Q: The target is a glutaredoxin domain-containing protein from Flavobacteriaceae.

Target sequence: MKKSTAIILFLMLCLGQQLSAQQNQSKTTPVSEKKVMIVYGSDECHHCTDTKKYLKENNIEFVFYDIDKNQEALKEMLFKLKNANISLNNLSIPVIDKQGVIFTNDIPFEAFLKKLN

Starting antibody Fv: VH: QVQLVQSGAEVKKPGASVKVSCKASGYLFDAYNMHWVRQAPGQGLEWVGWISLLDGETFYAQKFRGRVTMTRDTSISTAYMELSRLRSDDTAVYYCARPHYYSTTPHILFGPWGRGTLVTVSS VL: QAVLTQPPSVSGAPGQRVTISCTGSSSNSVNLDYVHWYQQLPGTAPKLLIYEAKYRLSGVPDRFSGSKSGTSASLAITGLQAEDEADYYCQSFDSSLDERVFGGGTQLTVL

The predicted pose of the binder on its target:
Amino acid sequence: MKKSTAIILFLMLCLGQQLSAQQNQSKTTPVSEKKVMIVYGSDECHHCTDTKKYLKENNIEFVFYDIDKNQEALKEMLFKLKNANISLNNLSIPVIDKQGVIFTNDIPFEAFLKKLN
Amino acid sequence: QVQLVQSGAEVKKPGASVKVSCKASGYLFDAYNMHWVRQAPGQGLEWVGWISLLDGETFYAQKFRGRVTMTRDTSISTAYMELSRLRSDDTAVYYCARPHYYSTTPHILFGPWGRGTLVTVSS
Amino acid sequence: QAVLTQPPSVSGAPGQRVTISCTGSSSNSVNLDYVHWYQQLPGTAPKLLIYEAKYRLSGVPDRFSGSKSGTSASLAITGLQAEDEADYYCQSFDSSLDERVFGGGTQLTVL
């Protein structure tokens, strides 16, 4: 009876260590999971086309969504702006999602471009 | 296709109020603010203010504060502008206009416009 | 005083070039890099032509162009056509009032 109790307790301790290792593994999200920069803009917007040009010239990977043509991208942009407490009353495009950091074209454009690096 | 359809012409007496509507279609209504601009007969354009269609926040030009109220009903994609204590010099065409976000904040420019609502204030 | 000043009228013959000025007040409350231009045909709502002084909206003919110099922004129309007869407005932001402001408008007549 005492040997069987020790075996059960040892297995439960091993299970606890495996569960803790799995929790630690899930808490340490791999940095290798890239968040590609997202650019919300419009092909009518010269600042947006200049932003795409800047990113291409600097070999920065990005995905571009035209919010005039893509209502789902527009909804996504608005959701991110709301969560970042950015008001629509002073909104300008492009809107950038840089690895979860949301910002807009709300400063002089040359300074805005420097934030993309 | 984006459309801004405004309510019909109104004739009012001095001291009355008027409420102009602007129904939007062809885009996500609450994704953009709505601006109001008026034009007296033979005169230039005059900015009245804006409303956030998402949360109802407003900003009014100083000239209209205390007399203008902007509201919206997101369930029918409609913005409203109400002007009270009307005077004869409030006779104008009242336009709704949707912004384009193409310029650096705060330099908003106006994209599609409604056809306008003539409000005539006369004794 | 008006924040944005435009000439009340200009005229030109078909095929000619005209310019319309938009001059900021001495208060420095308007940044002329951010002047926008609208065309208003008789009986219609304004239509955006040019934004940020020089960028032409898609579908606007190349004969419309914008520029700025010193205290003034300008709209130029080359190869003037009868259909260009309209009122033209500049628009910007007045930082002293936090308001959007229009110039007084310019009536273009094609002779």

A: All structures and outcomes here are computed predictions of the interface, not measurements.

Q: Numbering each chain sequentially, is binding tighter or looser with serine in place of heavy-chain Trp50?

A: Neither, really, in the prediction. Tryptophan rests against target Asn89, which serine only grazes. The antibody resettles, and heavy-chain Tyr101 trades target Leu91 and Ser92 for Ile67 and Leu74, so new contacts may offset the losses. The parent sequence keeps Trp50.

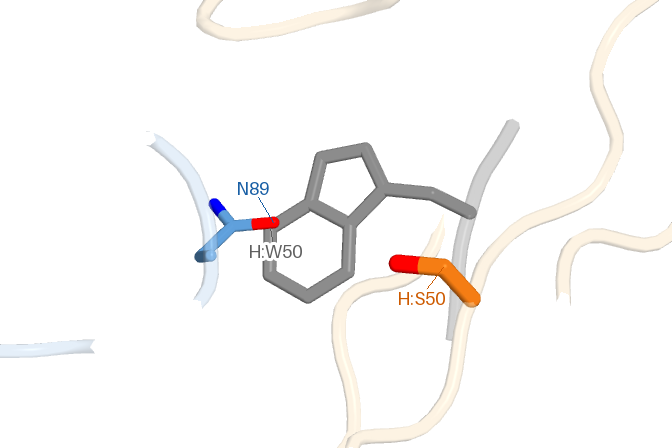
Serine (orange) in place of heavy-chain Trp50 (gray), with target Asn89 (blue). Here and below, any dashes link polar atoms that lie close in one sampled model; some don't hold up in repeat predictions, and the text doesn't count them.

Q: Does asparagine in place of heavy-chain His100 make the antibody a weaker binder?

A: No, a stronger one, as modelled. Neither residue holds a steady target contact, so the effect is probably indirect. Heavy-chain Asn33 gains a hydrogen bond to target Asn89, the heavy-chain Ser103 backbone gains one to target Ser92, and light-chain Leu57 meets target Glu44, though some packing on target Leu88 and Asp106 goes. Asn100 joins the parent sequence.

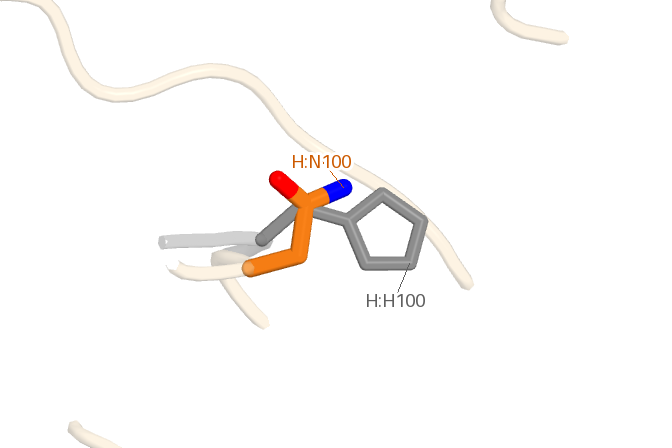
Asparagine in place of heavy-chain His100, with the old binder overlaid on the new pose.

Q: So if I introduce aspartate in place of light-chain Arg100, does binding go down?

A: No, predicted binding goes up, and Asp100 is carried forward. Neither side chain steadily touches the target, so contacts don't explain the gain. Reversing the charge might help at longer range.

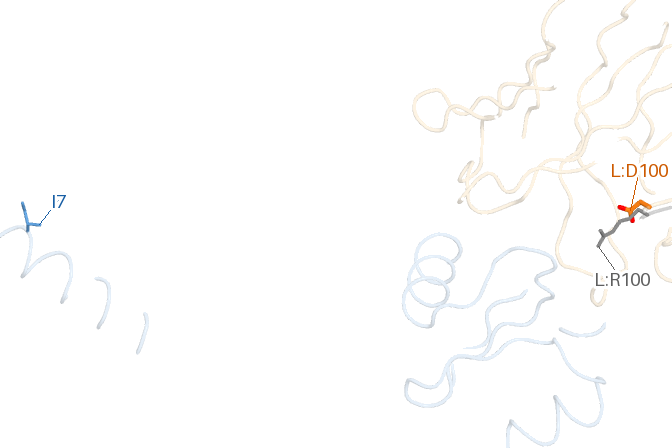
Aspartate in place of light-chain Arg100, with target Ile7.

Q: Which direction does affinity move with tyrosine in place of that light-chain Asp100?

A: Downward, by the prediction. Tyrosine also finds no lasting partner, and the variant falls behind even though light-chain Glu52 gains a hydrogen bond to target His47. A preference for negative charge would fit all three residues tried here. Asp100 stays.

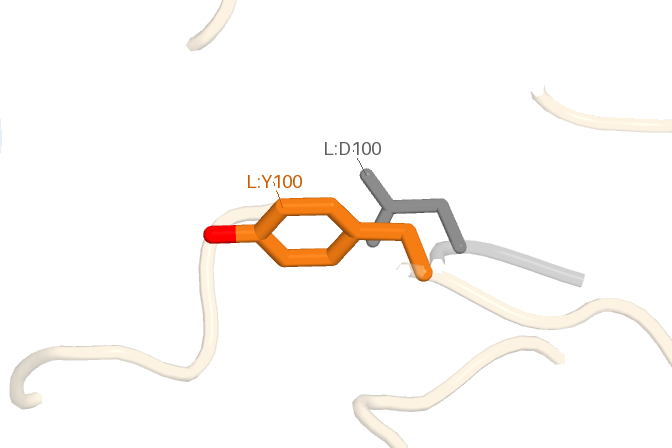
Tyrosine in place of light-chain Asp100.

Q: What consequence does phenylalanine in place of heavy-chain Tyr102 have for binding?

A: Predicted binding becomes much weaker. This CDR-H3 tyrosine lies against target Ser42, Glu44, Cys45, Asp68 and Ile93, and hydrogen-bonds to Asp68. Phenylalanine keeps the other contacts but loses Asp68, and the antibody moves. The missing hydroxyl appears to be an anchor, so Tyr102 remains.

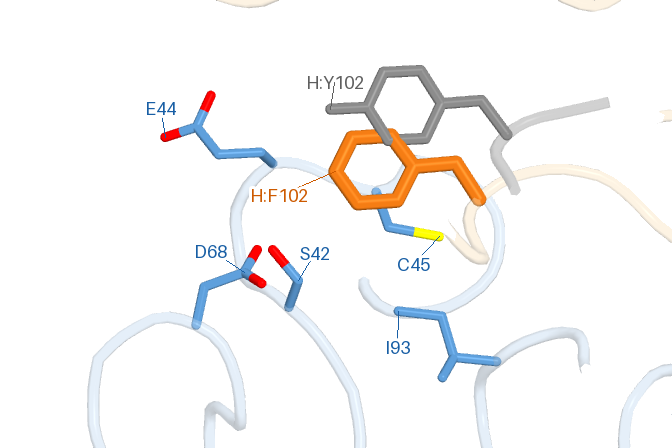
Phenylalanine in place of heavy-chain Tyr102, with target Ser42, Glu44, Cys45, Asp68 and Ile93.

Q: Tighter or looser binding with methionine in place of heavy-chain Ala31?

A: Far looser, as computed. Alanine in CDR-H1 sits against target Leu74, whereas methionine reaches target Leu78. The antibody repositions, and heavy-chain Leu28 also loses Leu74. This hydrophobic patch of helix seems to have little room for a longer side chain, and Ala31 is kept.

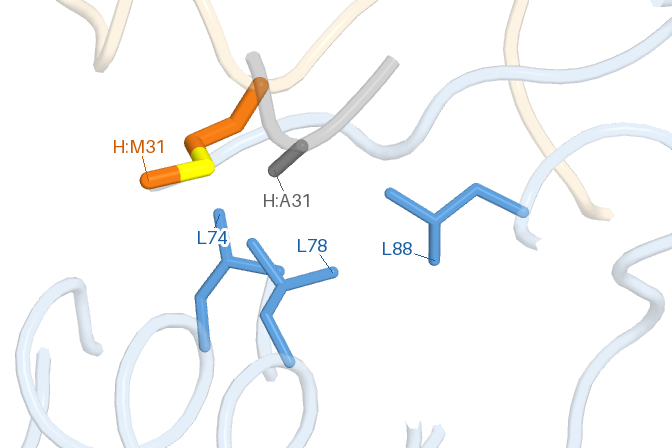
Methionine in place of heavy-chain Ala31, with target Leu74, Leu78 and Leu88.

Q: Does lysine in place of light-chain Leu57 make it a weaker binder?

A: Yes, much weaker in the prediction. Leucine only brushes target Glu44, and lysine makes no stable contact despite its complementary charge. The damage may come from the altered docking: heavy-chain Tyr102 loses its packing against target Asp68, and the backbones of heavy-chain Ser103 and light-chain Ser58 lose hydrogen bonds to target Ser92 and Glu44, respectively. Leu57 stays.

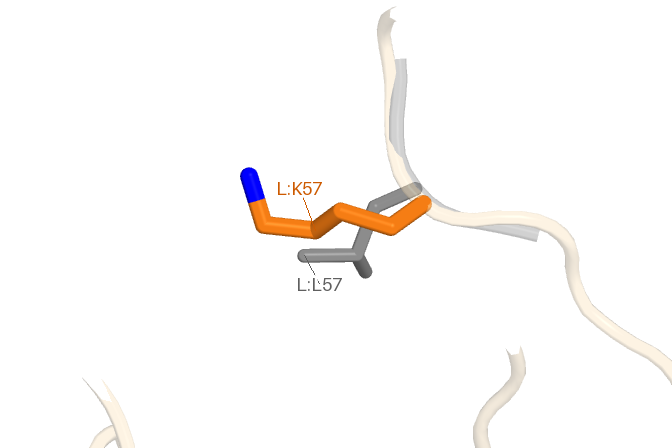
Lysine in place of light-chain Leu57, with the old binder overlaid on the new pose.

Q: So if I introduce serine in place of heavy-chain Tyr102, does binding go down?

A: Yes, modelled binding drops sharply. Serine has a hydroxyl but presumably lacks the reach for target Asp68, and it merely skims target Cys45 and His46. The antibody sits differently, with light-chain Tyr51 and Ser58 each losing a hydrogen bond to target Glu44. The parent sequence is unchanged.

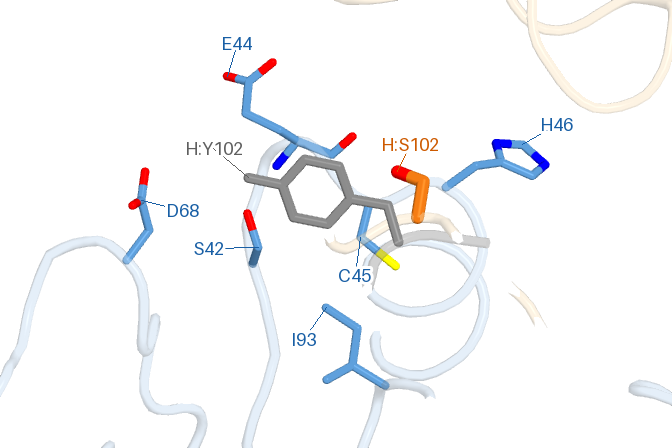
Serine in place of heavy-chain Tyr102, with target Ser42, Glu44, Cys45, His46, Asp68 and Ile93.

Q: Which direction does affinity move with tyrosine in place of heavy-chain Gly26?

A: Downward, as predicted. Glycine lightly touches target Gln71, while tyrosine makes no consistent contact. So small a loss explains little, though the loop may favor glycine's backbone freedom. Gly26 is retained.

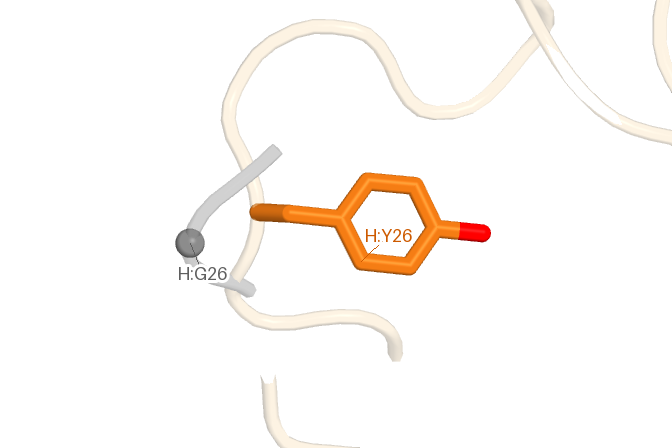
Tyrosine in place of heavy-chain Gly26, with the old binder overlaid on the new pose.

Q: What does asparagine in place of heavy-chain Tyr102 do to binding?

A: Computed binding becomes far weaker. Of the tyrosine's target partners only Cys45 remains, and light-chain Ser58 loses its hydrogen bonds to target Glu44. A short polar group apparently cannot stand in for a ring that both fills the site and reaches target Asp68. Tyr102 stays.

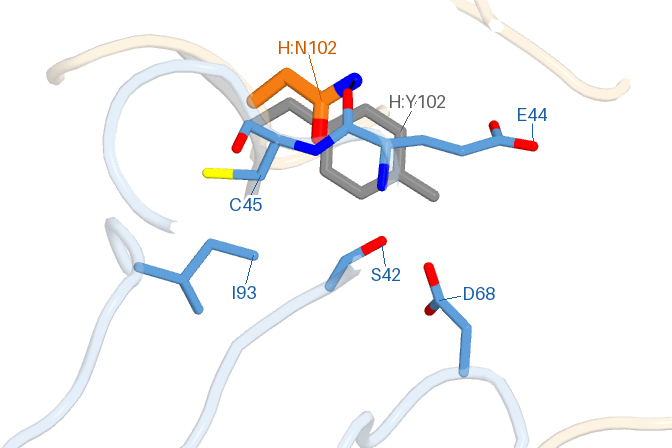
Asparagine in place of heavy-chain Tyr102, with target Ser42, Glu44, Cys45, Asp68 and Ile93.

Q: Tighter or looser with tyrosine in place of light-chain Glu52?

A: Neither, really, as modelled. Glutamate touches and hydrogen-bonds to target His46, and tyrosine gives that up. As the interface rearranges, heavy-chain Tyr32 gains a hydrogen bond to target Asp68 while heavy-chain Glu57 loses one to target Asn89, among other exchanges that may cancel out. The parent sequence keeps Glu52.

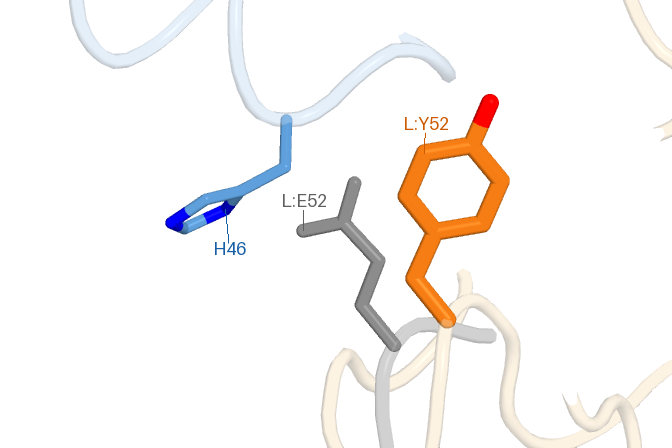
Tyrosine in place of light-chain Glu52, with target His46.

Q: Does arginine in place of light-chain Ser58 make it a weaker binder?

A: Yes, it is predicted to be weaker. Serine hydrogen-bonds to target Glu44 through both backbone and side chain. Arginine keeps the backbone bond, forms a salt bridge with Glu44 and bonds to the backbone of target Asp43, but it also approaches target Lys69. Repulsion between those positive charges may outweigh the gains, and Ser58 remains.

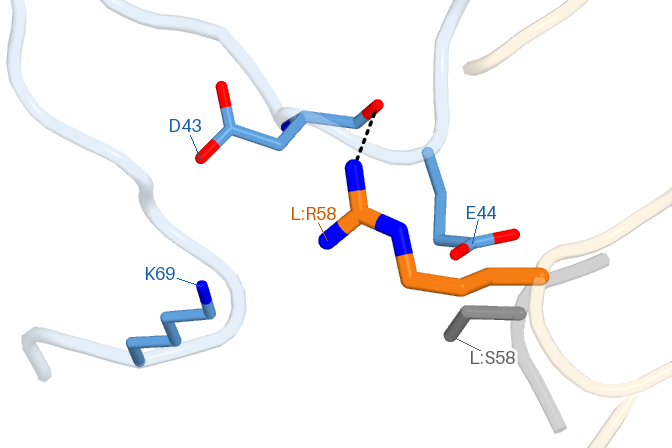
Arginine in place of light-chain Ser58, with target Asp43, Glu44 and Lys69.

Q: So if I introduce asparagine in place of heavy-chain Ser52, does binding go down?

A: No, it is expected to go up. Serine in CDR-H2 scarcely reaches target Asn89, whereas asparagine hydrogen-bonds to it. The longer amide probably closes the gap, and the other contacts are undisturbed. This variant becomes the parent sequence.

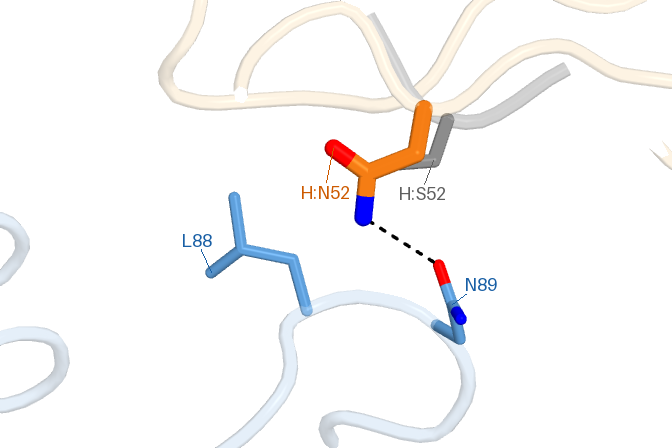
Asparagine in place of heavy-chain Ser52, with target Leu88 and Asn89.

Q: Which direction does affinity move with asparagine in place of light-chain Tyr55?

A: Steeply downward, in the prediction. Tyrosine lies against target His46. Asparagine keeps that contact and adds a hydrogen bond, but heavy-chain Tyr102 loses its packing against target Asp68. A broad aromatic face may support the histidine and its surroundings better than a small amide, so Tyr55 is kept.

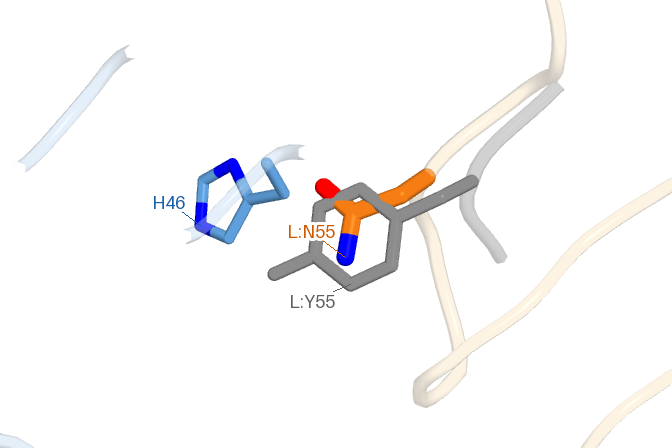
Asparagine in place of light-chain Tyr55, with target His46.

Q: Which design is best overall?

A: The one with three substitutions: asparagine in place of heavy-chain His100, aspartate in place of light-chain Arg100 and asparagine in place of heavy-chain Ser52. Its predicted binding is far better than the starting design's, and its interface is modelled with confidence.

Final sequence: VH: QVQLVQSGAEVKKPGASVKVSCKASGYLFDAYNMHWVRQAPGQGLEWVGWINLLDGETFYAQKFRGRVTMTRDTSISTAYMELSRLRSDDTAVYYCARPNYYSTTPHILFGPWGRGTLVTVSS VL: QAVLTQPPSVSGAPGQRVTISCTGSSSNSVNLDYVHWYQQLPGTAPKLLIYEAKYRLSGVPDRFSGSKSGTSASLAITGLQAEDEADYYCQSFDSSLDEDVFGGGTQLTVL

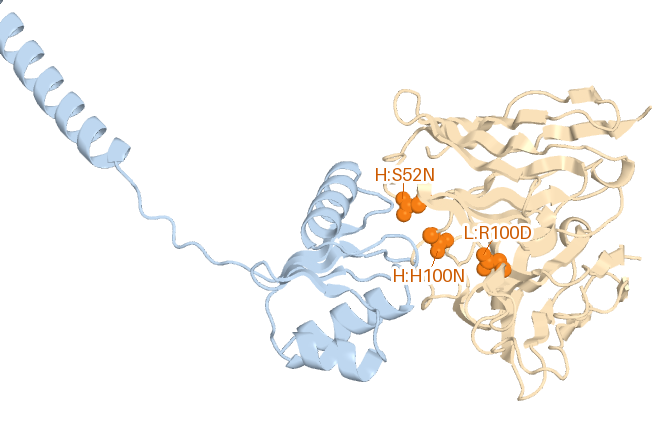
The final complex, with the target pale blue, the binder pale orange and the substituted side chains as orange spheres.

Q: What does this target want from a binder?

A: The predictions favor tyrosine at heavy-chain 102, with its ring against target Cys45 and Ile93 and its hydroxyl on Asp68. Beside it, the backbones of heavy-chain Tyr101, Ser103 and Thr105 hydrogen-bond to the target loop at Ser92 and Ile93. Target Asn89 suits polar partners, here heavy-chain Asn33, Asn52 and Glu57, while the helix around target Leu74 suits hydrophobic heavy-chain Leu28 and a small Ala31.

On the light chain, they favor aromatic Tyr55 against target His46, alongside Tyr51, and a small hydrogen-bonding Ser58 at target Glu44. Heavy-chain Asn100 and light-chain Asp100 help without steady contact, while heavy-chain 50 and light-chain 52 each tolerate the one substitution tried.

They disfavor losing the hydroxyl or ring at heavy-chain 102, losing the ring at light-chain 55, adding bulk at heavy-chain 26 or 31, and placing long, positive side chains at light-chain 57 or 58. An extra hydrogen bond or salt bridge seems to pay only when it suits its surroundings.